# Editing a minibinder against a bacterial DUF5069 protein

The target is a bacterial DUF5069 domain-containing protein, possibly just one domain of it: MRSGLRREPETKGKPMSTPSQKLTAPNLTQGPPRSPRVRLGGYAMLPRILDKARASLAGQAGDYKFGNPMDRQFFAFTGIAQEALLEQVKSGASDWDILLWVNAQANPRRLPHEIRSWSAWLETMPIGDAEDIEWFAAQVKRLNPARTDLHTIMDYLDADDHASFGGQA

The starting design is an 82-residue minibinder: NLEEEYRKALSKVDEIYEKYVDPIVEAILDAIFEAAGLEGSEDEEVKREREFLEFLILHPFLRIEFTIKWNIIMRYSKLKDQ

This is the structural model for those sequences.
Amino acid sequence: MRSGLRREPETKGKPMSTPSQKLTAPNLTQGPPRSPRVRLGGYAMLPRILDKARASLAGQAGDYKFGNPMDRQFFAFTGIAQEALLEQVKSGASDWDILLWVNAQANPRRLPHEIRSWSAWLETMPIGDAEDIEWFAAQVKRLNPARTDLHTIMDYLDADDHASFGGQA
Amino acid sequence: NLEEEYRKALSKVDEIYEKYVDPIVEAILDAIFEAAGLEGSEDEEVKREREFLEFLILHPFLRIEFTIKWNIIMRYSKLKDQ
């Protein structure tokens, strides 16, 4: 089980203050979270992070880890503690409500152009040192060695998500 | 041998980047901040702007470095499997 990008213990959440409301969460044992390329309020990763957080609280995260290295890029950029975001998710907050909260909590405050530039950078972020590149090359070989178009972690995540649920990369 | 040549090639890329690329990036940042009258500022906001700009400027150089290393690694993997 790879621990870097997708693995962590999960917790099950309770429905929030709304009577009769049950926590809705994707079941990540049956399908992947949203792509890291999907944006919420300009933030790449954020929809994916929310899917993983919700699934973790519902005991349905499968092999996906809330708080993996790519998630930590978001927390570093916003200055938000990952546990604080998890509390917002536990309360049953929608994507929109969480975005409003993120915009209010970010320290330093992030301007729209900073968010867009960060998201573009993250989408194209190069893989680090040679050992990480060797790991990446091994994953491409495992998925489909003909995929010479896979160059970033987000490329890998999309391909691996697809392959994890019956897809052919 | 093949692995020794491979490790030497990877190390050479690191050496070239350290010697040539890193100083260019620093020189660009220094020039921008000097032109803005902000050279050597201890203002936290100015320091954050420098880090953010470094983040943006460095990115294309790191993409090129990745491409070079990727080609070295893929060639080694192909030859090793023969």

The site on the target is built from helices and loops. The helices supply aromatic and aliphatic residues, including F77, W118, W121, I133, F136 and A137, alongside polar E114, S117, T124, E134 and K141. The loops contribute P108, the stretch from M125 to G128, H151 and T152.

Every structure and every change in binding described here comes from computation, and none has been measured. Each candidate is made from the best design so far, called the incumbent, and compared with it. The first incumbent is the starting design, which cannot be placed on the target with confidence.

## Candidate 1: K19E

Determine whether the K19E variant retains, exceeds or falls short of the incumbent's predicted binding.

Result: It roughly retains it. The edit reverses a charge on binder helix 1, but neither version settles into a reliable pose, so there are no contacts to interpret. The incumbent stays.

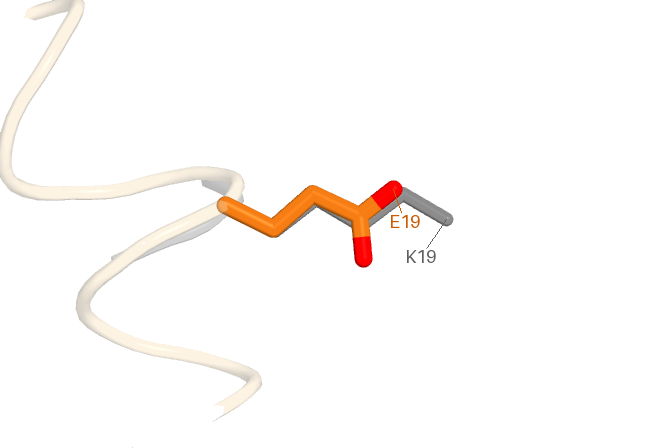
K19E, with no target residue near enough to draw; close-ups show the old side chain in gray, the new one in orange and any target residues in blue. Throughout, dashed lines are the polar contacts of just the one model drawn; the discussion ignores those that don't recur across predictions.

## Candidate 2: F55M/I73V

Briefly: what does F55M/I73V do to predicted binding?

Result: It improves it greatly. The binder now takes a well-defined position, with both edits on its helix 2. M55 lies against target W118 and W121, and V73 against target I133. Flexible methionine may fit the tryptophans better than a rigid phenyl ring, and the smaller valine may ease crowding, but neither edit can be credited separately. Both are carried forward.

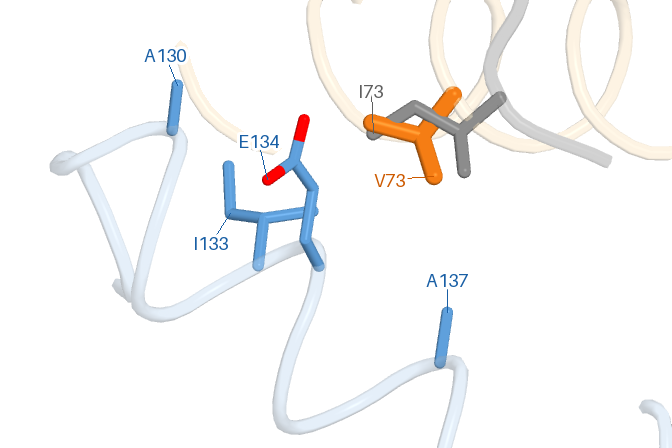
I73V with target A130, I133, E134 and A137.

## Candidate 3: E65Y

Is the E65Y variant predicted to bind the target worse than the incumbent?

Result: Yes, it is worse. On helix 2, glutamate and tyrosine alike only graze target G128, so the ring finds little surface to cover. Elsewhere, binder F66 gains contact with target P126, while binder W70 loses target I133. That exchange may be a poor one, though the cause is uncertain. E65 stays.

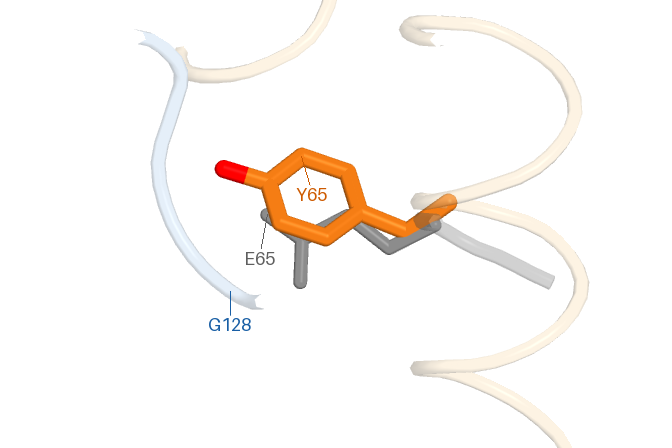
E65Y beside target G128.

## Candidate 4: F52Y

Is F52Y tolerated without loss of predicted affinity?

Result: Yes, with affinity expected to be about unchanged. F52, on binder helix 2, rests against target F77 and E114. Tyrosine keeps both contacts and adds a hydrogen bond to the E114 backbone. Meanwhile, binder H59 loses its hydrogen bond to target W121 and its packing against T124, so gains and losses may cancel. The edit is not adopted.

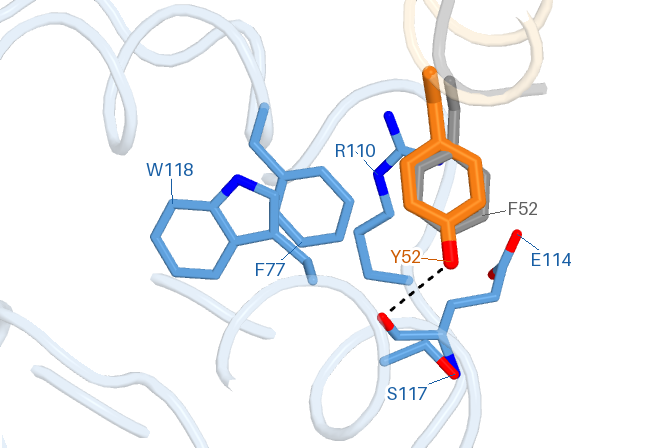
F52Y with target F77, R110, E114, S117 and W118.

## Candidate 5: E45F

State whether E45F is favourable or unfavourable for modelled binding.

Result: Neither; it looks neutral. Either side chain at this helix 2 position meets target P108, suggesting that the proline has no special need for an aromatic partner. Binder F52 gains target W118, but binder W70 loses target I133, and the salt bridge from binder D81 to target K141 disappears. The incumbent stands.

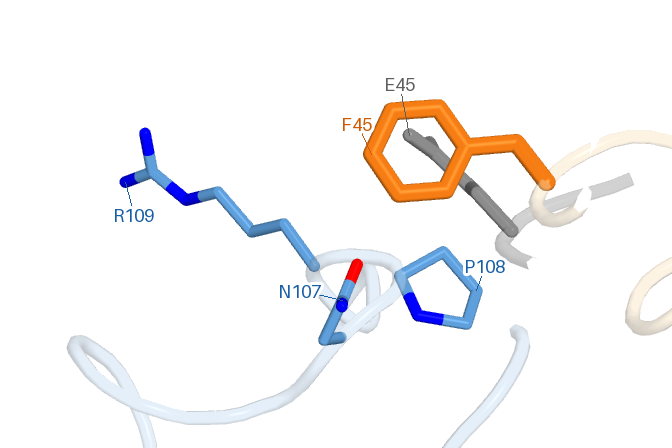
E45F near target N107, P108 and R109.

## Candidate 6: H59N/K69L

Claim: the H59N/K69L variant and the incumbent are predicted to bind about equally. True or false?

Result: False; the variant fares far worse and no longer has a dependable pose. On the incumbent's helix 2, H59 both packs against and hydrogen-bonds to target W121 and T124. Binder K69 bonds to the backbone of target G128 and lies along I133. Asparagine shortens one side chain and leucine removes the other's donor group, but this pair alone cannot apportion the damage. Both edits are dropped.

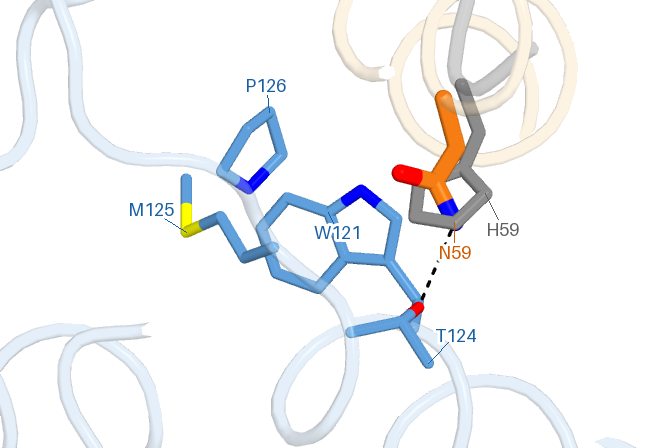
H59N with target W121, T124, M125 and P126.

## Candidate 7: L56H

Determine whether the L56H variant retains, exceeds or falls short of the incumbent's computed binding.

Result: It exceeds it. L56, on binder helix 2, only brushes target S117, whereas histidine sits firmly against it. A flat, polar ring plausibly suits a serine neighbour better than a branched hydrocarbon does, although no hydrogen bond appears. L56H joins the incumbent.

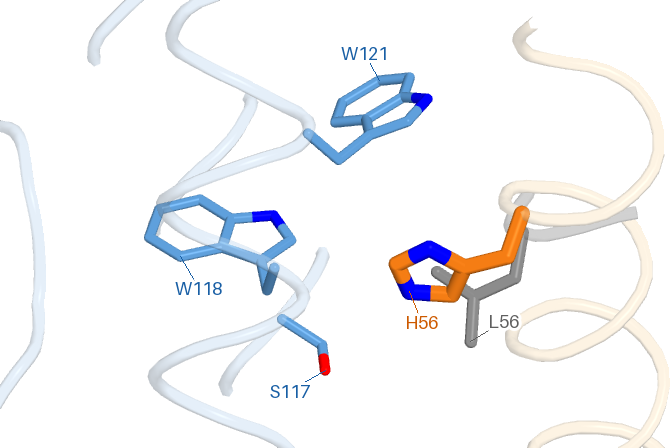
L56H with target S117, W118 and W121.

## Candidate 8: H59N

Briefly: how does H59N alone affect predicted binding?

Result: It impairs it. Asparagine still touches target W121 and hydrogen-bonds to T124, but lacks histidine's bond to W121 and its packing against T124. Candidate 4 loses the same contacts at no net cost, so they may not be the whole explanation; the ring's size and shape probably matter too. H59 stays.

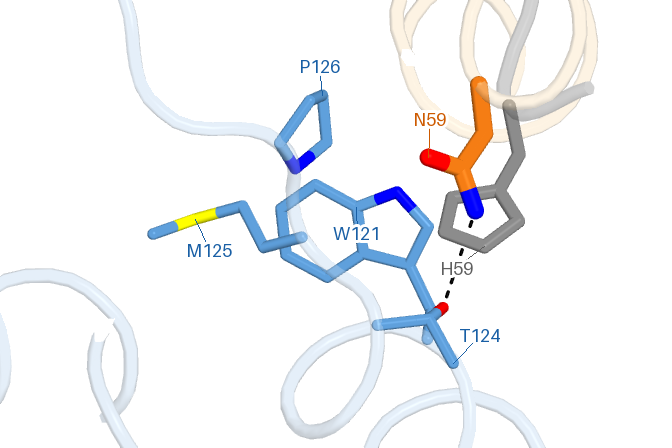
H59N beside target W121, T124, M125 and P126.

## Candidate 9: E49N/M55W

Is the E49N/M55W variant expected to bind worse than the incumbent?

Result: Yes, far worse. On helix 2, E49 has no lasting partner, while N49 hydrogen-bonds to target R110. W55 keeps methionine's contact with target W121 and bonds to it through its own backbone, but loses target W118.

Binder E45, R48 and F52 gain contacts, while binder H59 and R63 lose hydrogen bonds to target W121 and the T124 backbone, respectively. The bulky indole may shift the helix, though the two edits are not separated here. Neither is kept.

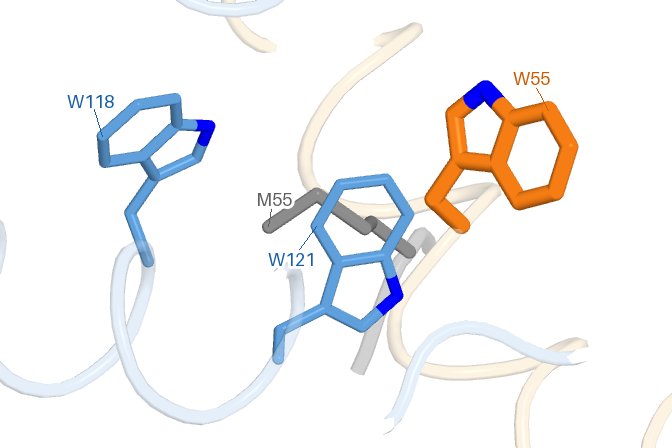
M55W with target W118 and W121.

## Candidate 10: E49D

Is E49D tolerated without loss of computed affinity?

Result: Yes, the prediction is about the same. Where glutamate makes no steady contact, aspartate puts its negative charge near that of target E114. Binder D81 also loses its salt bridge to target K141. Both changes sound unfavourable, but water may screen these charges enough to make them minor. The incumbent is unchanged.

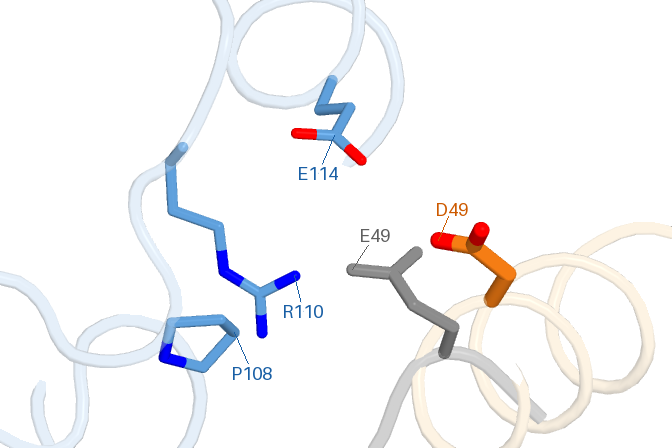
E49D near target P108, R110 and E114.

## Candidate 11: K69L

State whether K69L alone is favourable or unfavourable for predicted binding.

Result: Strongly unfavourable. The binder can no longer be placed reliably. Lysine offers a hydrocarbon stem to target I133 and an amino group to the backbone of target G128. Leucine could supply only the nonpolar part, which suggests that reach and hydrogen bonding help anchor the helix. This edit could by itself account for the outcome of candidate 6. K69 stays.

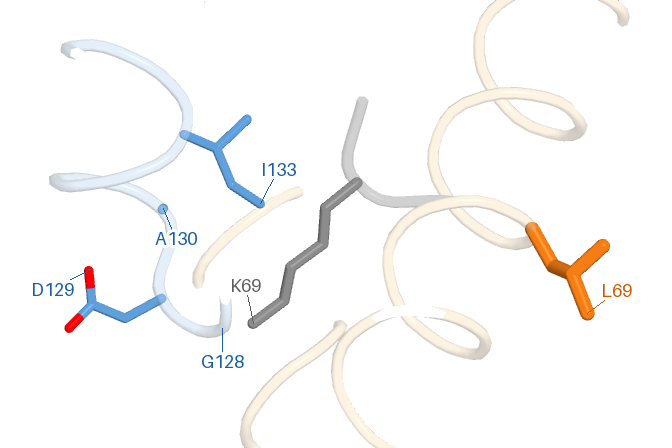
K69L, laid onto the incumbent's pose, with target G128, D129, A130 and I133.

## Candidate 12: F52Y

Claim: with H56 now in the binder, the F52Y variant and the incumbent have about equal predicted binding. True or false?

Result: False; the variant is worse. Binder F52 now rests on target E114 and S117. Tyrosine trades these for target F77 and does not form the hydrogen bond seen in candidate 4, although binder H56 gains target W121. Positions 52 and 56 are one helical turn apart, so H56 may alter the room available to the tyrosine. An edit that is neutral in one background can be costly in another. F52 stays.

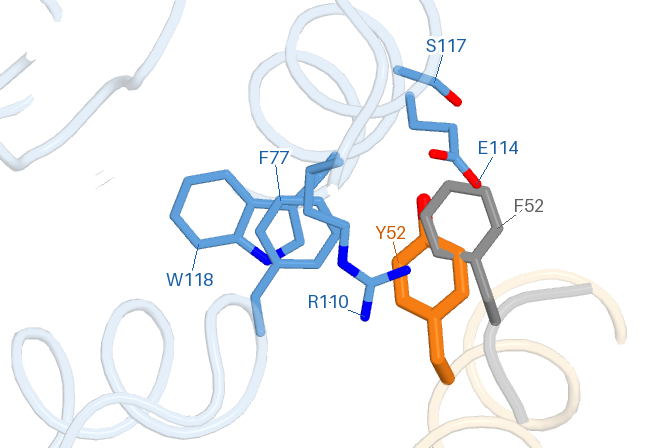
F52Y among target F77, R110, E114, S117 and W118.

## Candidate 13: R48T/F52I

Determine whether the R48T/F52I variant retains, exceeds or falls short of the incumbent's modelled binding.

Result: It falls far short. On helix 2, R48 leans on target P108, whereas threonine finds no steady partner. I52 gives up target E114 and S117 and only skims R110. Binder H56 moves from target S117 to W121, binder H59 gains target M125, and binder D81 loses target K141.

Both new residues are smaller and β-branched, which may cost reach and helix stability, but their shares of the loss are unknown. Neither is kept.

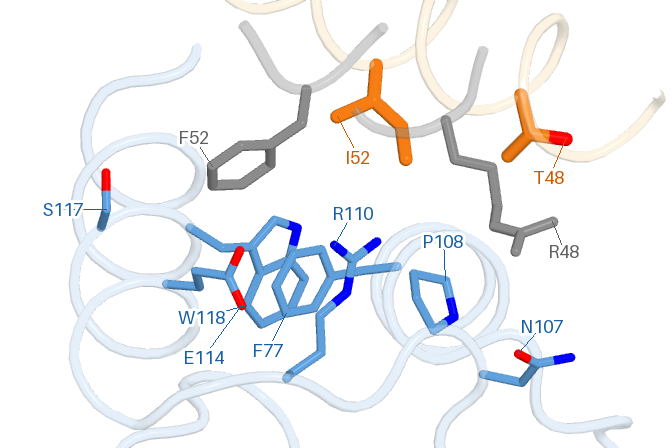
R48T/F52I with target F77, N107, P108, R110, E114, S117 and W118.

## Candidate 14: W70Y

Briefly: what is the expected effect of W70Y on binding?

Result: It improves it. W70, on binder helix 2, covers target F136 and A137, and tyrosine reaches target I133 as well. The smaller ring may seat more neatly on this nonpolar patch. Binder H56 also gains target W121. The improvement comes even though binder L10 loses target A130 and binder H59 loses its hydrogen bond to W121. W70Y is carried forward.

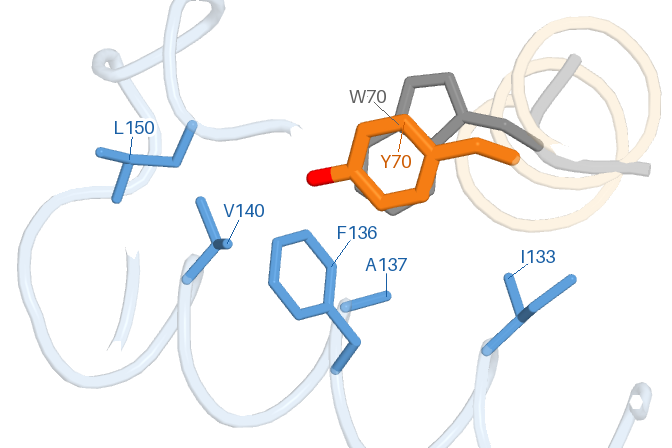
W70Y with target I133, F136, A137, V140 and L150.

## Candidate 15: H59Q

Is the H59Q variant predicted to bind worse than the incumbent?

Result: Yes, it is worse. Histidine packs against target W121 and T124 and hydrogen-bonds to the side chain and backbone of T124. Glutamine bonds to the side chains and backbones of both, while its packing shifts from T124 to target P126. Extra hydrogen bonds thus guarantee nothing. Taken with H59N, this suggests that the ring fits in a way neither amide reproduces. H59 stays.

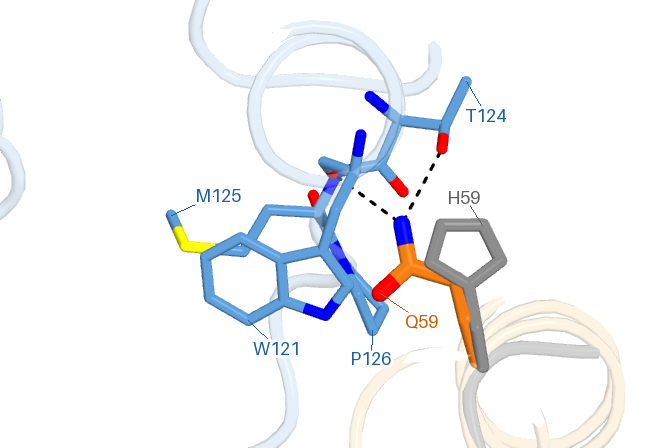
H59Q with target W121, T124, M125 and P126.

## Candidate 16: D14E

Is D14E tolerated without loss of predicted affinity?

Result: Yes, with little change either way. D14, on binder helix 1, has no persistent target contact, and the longer glutamate just reaches target A130. Keeping the same charge at the fringe of the interface probably alters too little to matter. The edit is not adopted.

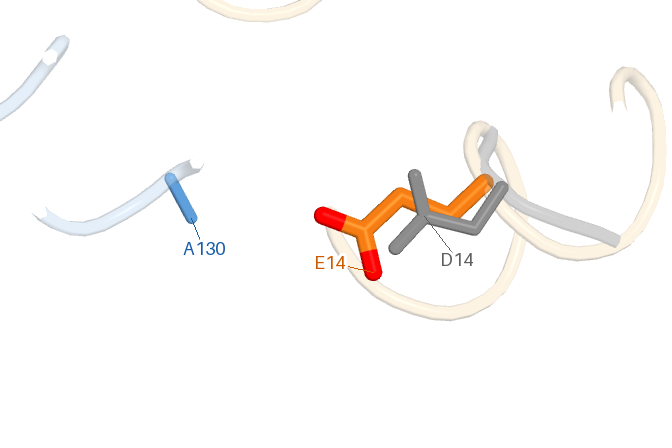
D14E near target A130.

## Candidate 17: Y70F

State whether Y70F is favourable or unfavourable for computed binding.

Result: Unfavourable. Both rings lie against target I133, F136 and A137, so the contacts do not explain the loss. Tyrosine's hydroxyl shows no hydrogen bond to the target, but may suit a partly water-exposed edge of the patch. Y70 stays.

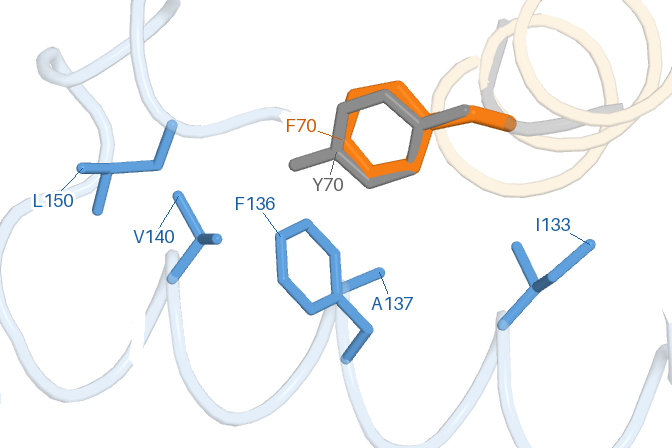
Y70F with target I133, F136, A137, V140 and L150.

## Candidate 18: L62K

Claim: the L62K variant and the incumbent are expected to bind about equally. True or false?

Result: True, about equally. Leucine and lysine at this helix 2 position both rest against target P126. Lysine's hydrocarbon stem can presumably stand in for leucine while its charge points into water. The incumbent is retained.

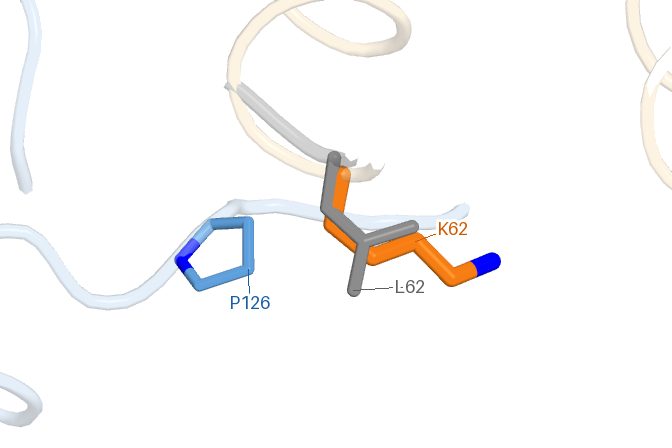
L62K beside target P126.

## The design with F55M/L56H/W70Y/I73V

The best design overall has this sequence: NLEEEYRKALSKVDEIYEKYVDPIVEAILDAIFEAAGLEGSEDEEVKREREFLEMHILHPFLRIEFTIKYNIVMRYSKLKDQ

It is predicted to bind far better than the starting design, with a confidently modelled interface.

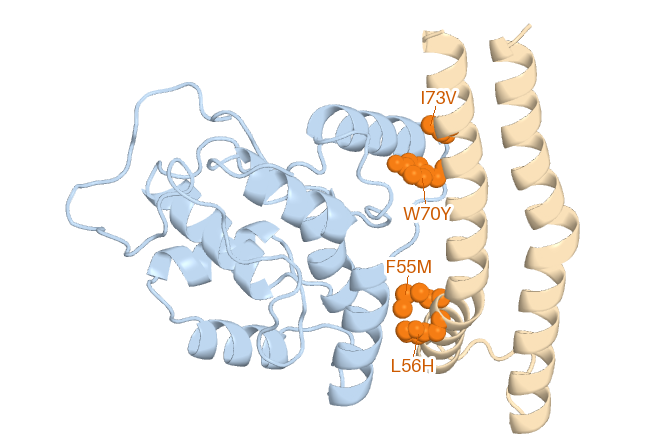
The whole final complex, with the target in pale blue, the binder in pale orange and side chains that differ from the start as orange spheres.

## What this target wants from a binder

The predictions favour an interface carried by binder helix 2. Along the target helix from E114 to T124, they favour phenylalanine at binder position 52, methionine at 55 and histidine rings at 56 and 59. Around target G128 and I133 to A137, they favour a long hydrogen-bond donor, lysine, at binder position 69, tyrosine at 70 and a compact valine at 73. The evidence for M55 and V73 is shared between them.

Several unedited binder residues complete the modelled interface. F66 contacts target I127, I133, F136 and H151, and R63 bonds to the H151 backbone. Binder Y6 and R7 engage target E134, and binder D81 pairs with target K141. Binder positions 14, 45, 49 and 62 each tolerate the single edit tried.

The predictions argue against leucine at binder position 69, amides at 59, tyrosine at 65, phenylalanine or tryptophan in place of Y70, and tyrosine at 52 once H56 is present. They also disfavour the pairs E49N/M55W and R48T/F52I. On this surface they appear to reward well-fitted side chains more reliably than added bulk or extra hydrogen bonds.